A histidine on a loop, just after a proline and a leucine, is the landmark of this site on the small subunit of nitrite reductase (NADH) from Actinomycetota. The binder is a helical minibinder of 75 residues. Every structure and every effect on binding described here is computed, not measured.

Target: MTAIADPTWTLVGRVEDVPMLEGRTTAVDGRRIAIFRLPDGLAAIDAHCPHAAGPLADGIVADSCVTCPLHGRRFDLTTGLALNGDEAVAVHEIREEDGALWVRLA

Starting binder: SDKEAIEHHHEIMEVNDEFEKVKKTNDKKAKKEIKKKYTKLLEKYKEVIENPKTVLERKIRFFIRMSLREARALQ

Predicted complex (target, then binder):
Amino acid sequence: MTAIADPTWTLVGRVEDVPMLEGRTTAVDGRRIAIFRLPDGLAAIDAHCPHAAGPLADGIVADSCVTCPLHGRRFDLTTGLALNGDEAVAVHEIREEDGALWVRLA
Amino acid sequence: SDKEAIEHHHEIMEVNDEFEKVKKTNDKKAKKEIKKKYTKLLEKYKEVIENPKTVLERKIRFFIRMSLREARALQ
């Protein structure tokens, strides 16, 4: 089943607009989401670090994790769990279809 | 170069993890040691910090500069 045929998916942009190992902030149903392009796929998480509301799309992406630029909380982009704390961010579904990026809130 | 920048990032994160724990204590010796560690990182990675060439390197510069500023503000 494709994202274009399923109204629970929201079009958020194109894959070429997200450089490798970078993030971008978008909105899905009024919720702010950070999307990331990784060597082995795509990731989507809540846009703000729960520690101090740091902008995760601006974070350092390495090892399938993102490091918040404010205080260095690191989140696994698959699980949403912090590696160096007890915080978590919600992980959302993301798909690429014909270059288009689609997000479905978890 | 990106491989090198990621290795720098990992070393900086080890110091940052220690810094975040030390912030929550009254251990003045440990706080002084953290400032020394960040100062040494600045010296070690001076080229990346002064002349970043990539987005990743600019993000690393921002992170270490802000971390040291915060560490210097601790008593």

On helix 1 of the starting binder, I6 rests against target A62, H9 against target I60 and T67, and M13 against target T67 and R74. H10 hydrogen-bonds to target D63, N16 to the backbone of target H71, and D17 forms a salt bridge with target R74. Helix 3 contributes K59 and F63. Each step mutates the parent, meaning the best binder so far, and is compared with it.

Step 1, H9N with E70I, is predicted to be very damaging. In the parent, H9 packs against target I60 and T67 and hydrogen-bonds to the threonine, while E70 only grazes target H71. The variant has no reliable bound model. Asparagine may be too small to replace the ring, but the two mutations cannot be separated.

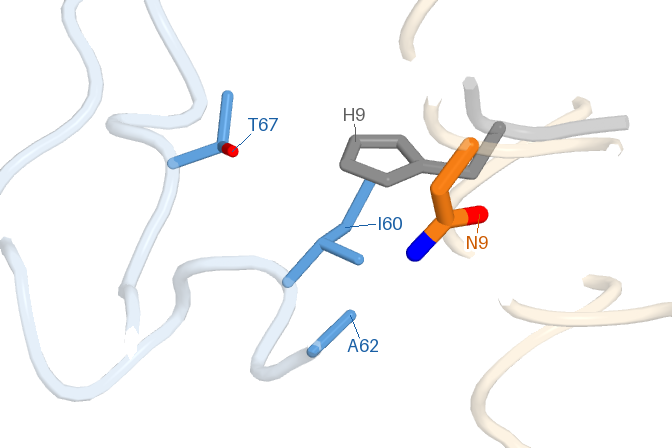
H9N, overlaid on the parent's pose, with the old side chain gray, the new one orange and target I60, A62 and T67 blue. The close-ups each come from a single predicted structure, whose polar contacts are dashed; some don't hold up in repeat predictions, and the text doesn't count them.

Step 2 is M13N, and predicted affinity decreases. Methionine lies across target T67 and R74, a span that the shorter asparagine probably cannot cover, though the variant's placement is too uncertain to check.

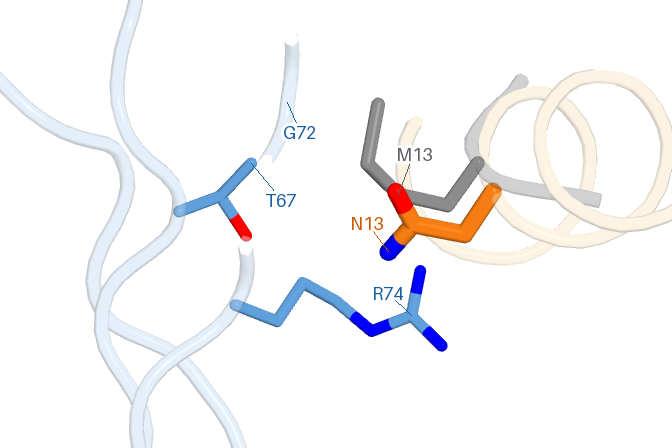
M13N beside target T67, G72 and R74.

Step 3 pairs F63D with E70D and is computed to be strongly unfavorable. F63 covers target P69, H71 and G72, whereas E70 is peripheral. No convincing complex emerges. Putting a carboxylate where an aromatic ring was packed is the likelier problem, although it is not tested alone.

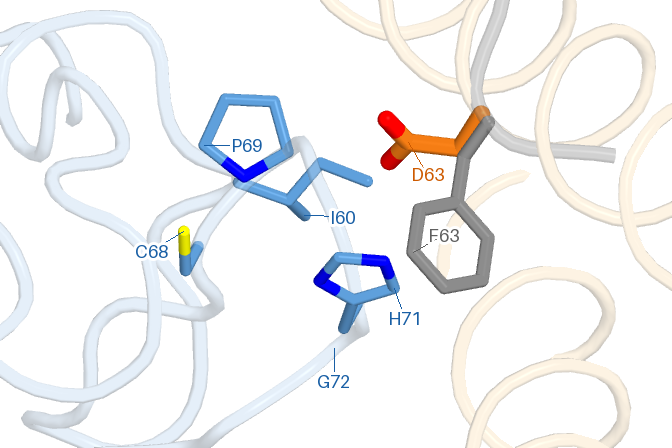
F63D, overlaid on the parent's pose, with target I60, C68, P69, H71 and G72.

In step 4, E70A is predicted to be harmless, with no real gain. The faint touch on target H71 goes, as does F63's contact with that residue, while M13 picks up target G72. The glutamate seems dispensable, and the parent stays.

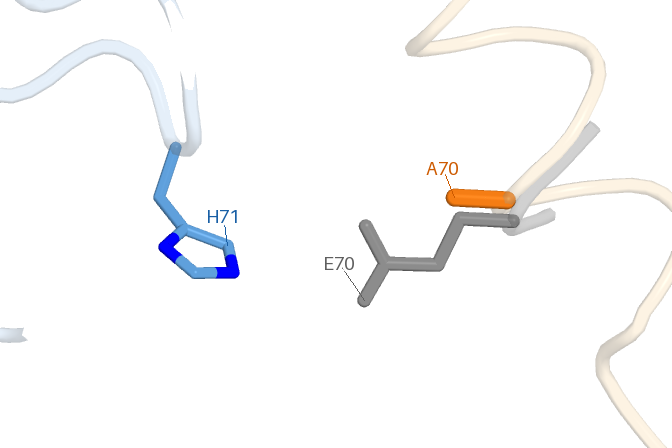
E70A near target H71.

Step 5, N16T plus E20W, is expected to reduce affinity. N16 bonds to the backbone of target H71, which E20 merely brushes. A branched threonine might miss that bond, or tryptophan might crowd the loop; without a trustworthy pose, either is possible.

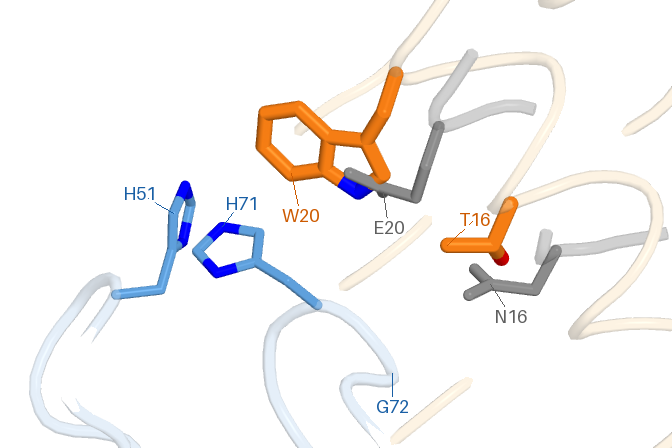
N16T and E20W with target H51, H71 and G72.

With N16L in step 6, predicted affinity decreases sharply, and no dependable pose remains. Leucine is close to asparagine in size, but its side chain cannot hydrogen-bond to the backbone of target H71, which suggests that this position needs a polar group.

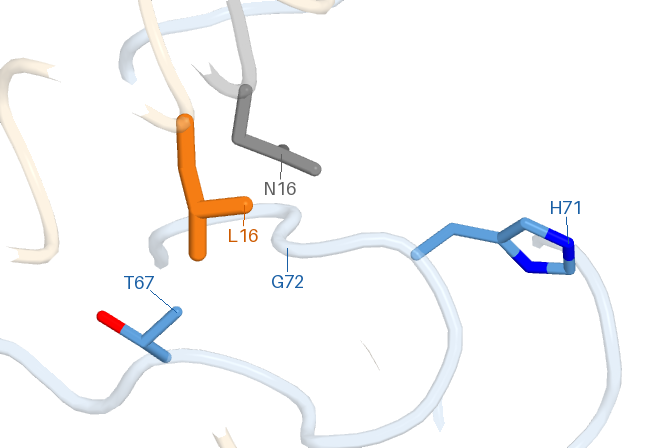
N16L with target T67, H71 and G72.

Step 7 combines H9S and N16H and is predicted to be very harmful. It alters both the ring lying on target I60 and T67 and the partner of the target H71 backbone. The variant cannot be placed with confidence, so neither mutation can be singled out here.

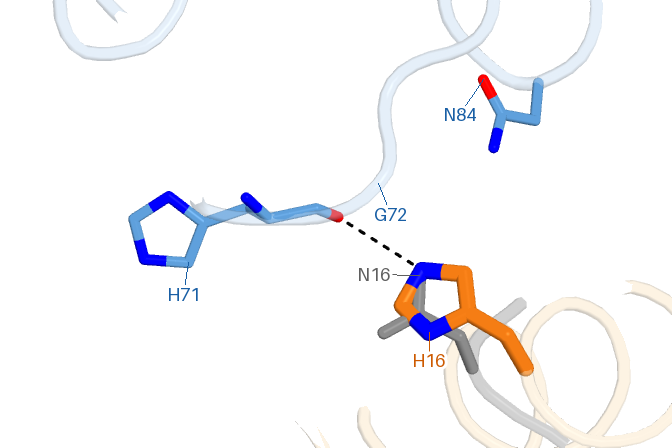
N16H with target H71, G72 and N84.

E20S, in step 8, is computed to be highly unfavorable. E20 hardly reaches target H71, and the variant has no settled pose, so the contacts do not explain this. Serine's weaker preference for helices might contribute.

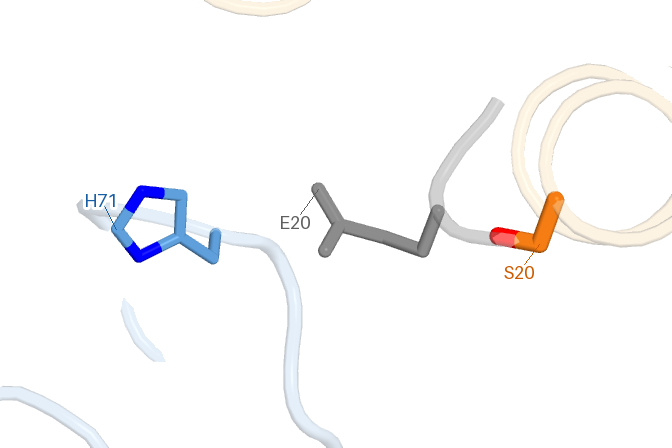
E20S near target H71.

Step 9, T39I, is expected to enhance affinity. The position is on helix 2, and neither side chain makes a lasting target contact. Elsewhere, binder D17 now packs against target N84, binder I60 meets target I60, and binder K24 approaches the like-charged target R73. The effect is presumably indirect, perhaps through how the helices settle together. T39I joins the parent.

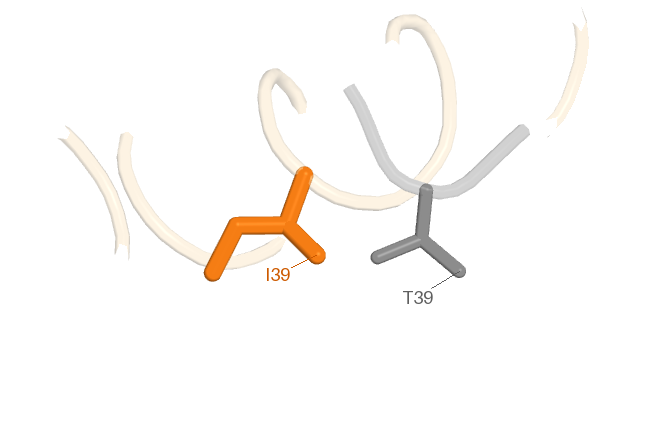
T39I, with no target residue near enough to draw.

Step 10 brings M66Q and E70Q, and predicted affinity increases. M66 has no steady contact, while Q66 lightly touches target P69 and L70. E70 hydrogen-bonds to target H71 in this parent; Q70 keeps that bond and adds one to the backbone of target L70. An amide can donate to a backbone carbonyl where a carboxylate cannot, a plausible reason, but the gain belongs to the pair. Both are carried forward.

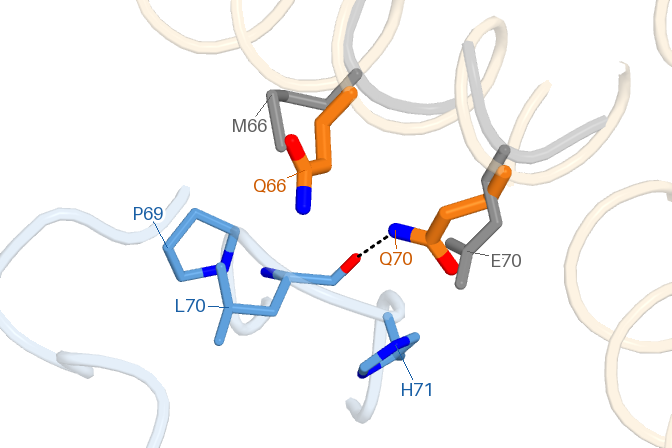
M66Q and E70Q with target P69, L70 and H71.

Step 11, I60L with F63A, is predicted to be severely damaging. F63 lies against target I60, P69, H71 and G72, and alanine holds none of them. Binder L60 only skims target I60, though L56 now packs there, and N16 loses its backbone bond. Together with step 3, this points to a need for the ring, without isolating it.

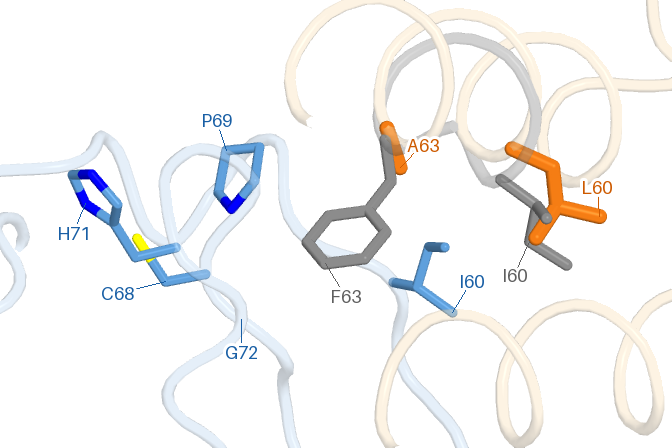
Binder I60L and F63A with target I60, C68, P69, H71 and G72.

M13Q in step 12 is predicted to be tolerated, about level with the parent, and is not kept. Packing on target T67 becomes a hydrogen bond, and the glutamine leans on target R74. Given M13N, reach appears to matter more here than hydrophobicity.

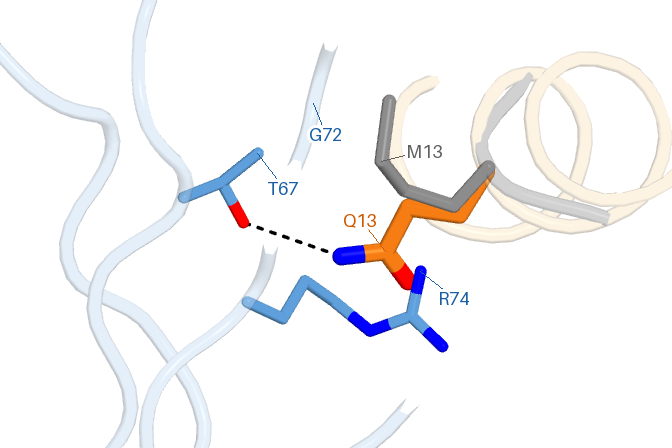
M13Q with target T67, G72 and R74.

Step 13, A5G with N16H, is computed to be favorable. Position 5 has no steady target contact either way. H16 preserves the bond to the target H71 backbone and adds packing against target G72, although binder I60 leaves target I60 and F63 leaves target H71. A ring that both bonds and packs may explain the gain, and H9S now looks the likelier culprit in step 7, albeit in a different parent. Both mutations are kept.

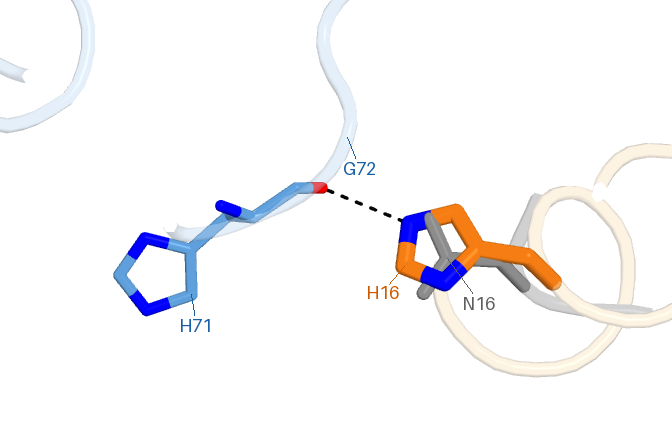
N16H beside target H71 and G72.

For step 14, D17E with L56I, predicted affinity decreases. E17 retains the salt bridge to target R74, but its hydrogen bond to target N84 gives way to simple packing. I56 sits more firmly on target I60 than leucine does, and I6 and K59 gain contacts too. The extra methylene at 17 may spoil a polar fit that added packing cannot replace.

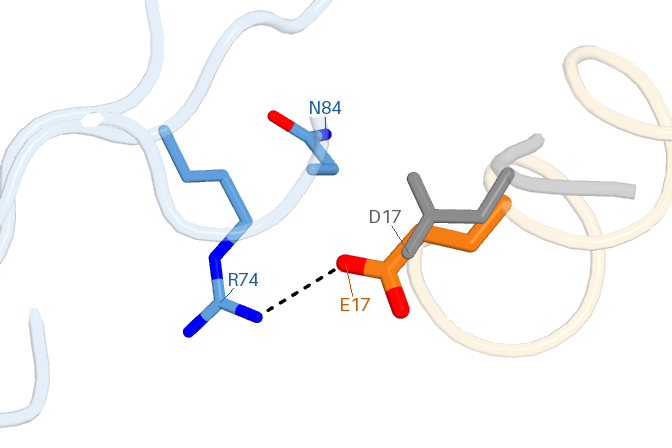
D17E with target R74 and N84.

Step 15, H9F and Q66I, is predicted to be harmful. Phenylalanine still covers target I60 and T67 but cannot hydrogen-bond to the threonine, while I66 turns a light touch into packing on target L70. The missing bond is a reasonable suspect, though either mutation could be responsible.

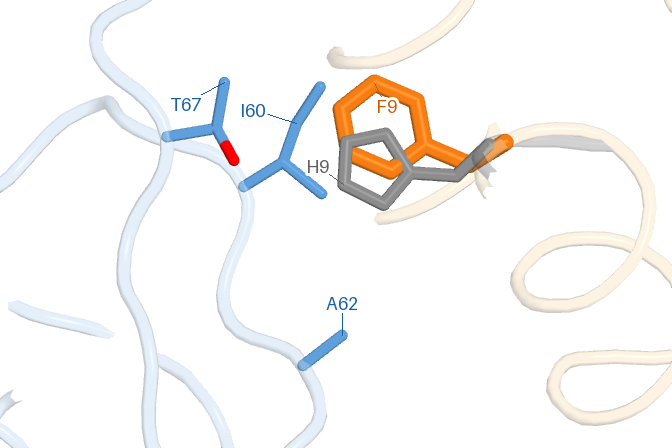
H9F with target I60, A62 and T67.

Step 16, D17N with F62M, is expected to reduce affinity greatly. N17 still bonds to target N84 but, being neutral, loses the salt bridge to target R74. M62 gives up the packing of F62 on target P69, and F63 also comes off that proline. Both losses could contribute.

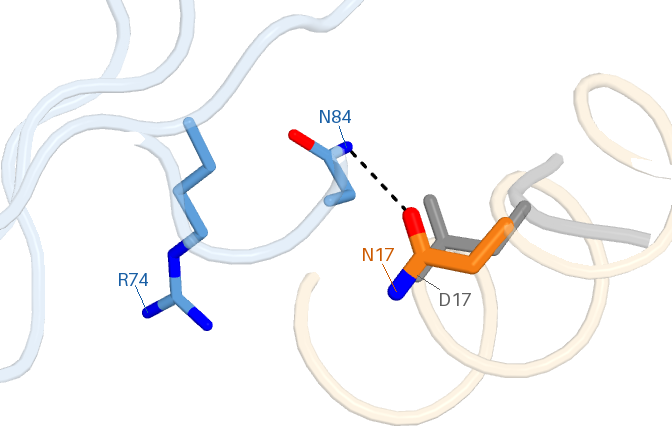
D17N with target R74 and N84.

The best design is the one from step 13, carrying A5G, N16H, T39I, M66Q and E70Q. Its predicted affinity is far above that of the start, and its interface is modelled with confidence.

Final binder: SDKEGIEHHHEIMEVHDEFEKVKKTNDKKAKKEIKKKYIKLLEKYKEVIENPKTVLERKIRFFIRQSLRQARALQ

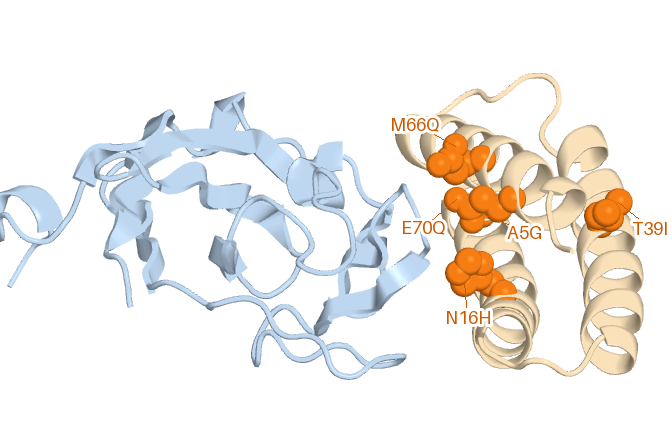
The final complex, with the target pale blue, the binder pale orange and side chains that differ from the start as orange spheres.

Along helix 1, the predictions favor side chains that combine fit with polar bonding: histidine at 9 for target I60 and T67, a long methionine or glutamine at 13 for target T67 and R74, histidine or asparagine at 16 for the target H71 backbone, and aspartate at 17 for both target R74 and N84. On helix 3, they favor phenylalanines at 62 and 63 over target P69, and glutamines at 66 and 70 beside target L70. Isoleucine at 39 and glutamate at 20 are also preferred, despite little or no direct contact.

Several of these preferences rest on paired mutations. With that caution, the predictions argue against shortening 9, 13 or 63, putting purely hydrophobic side chains at 9 or 16, and lengthening or neutralizing the aspartate at 17.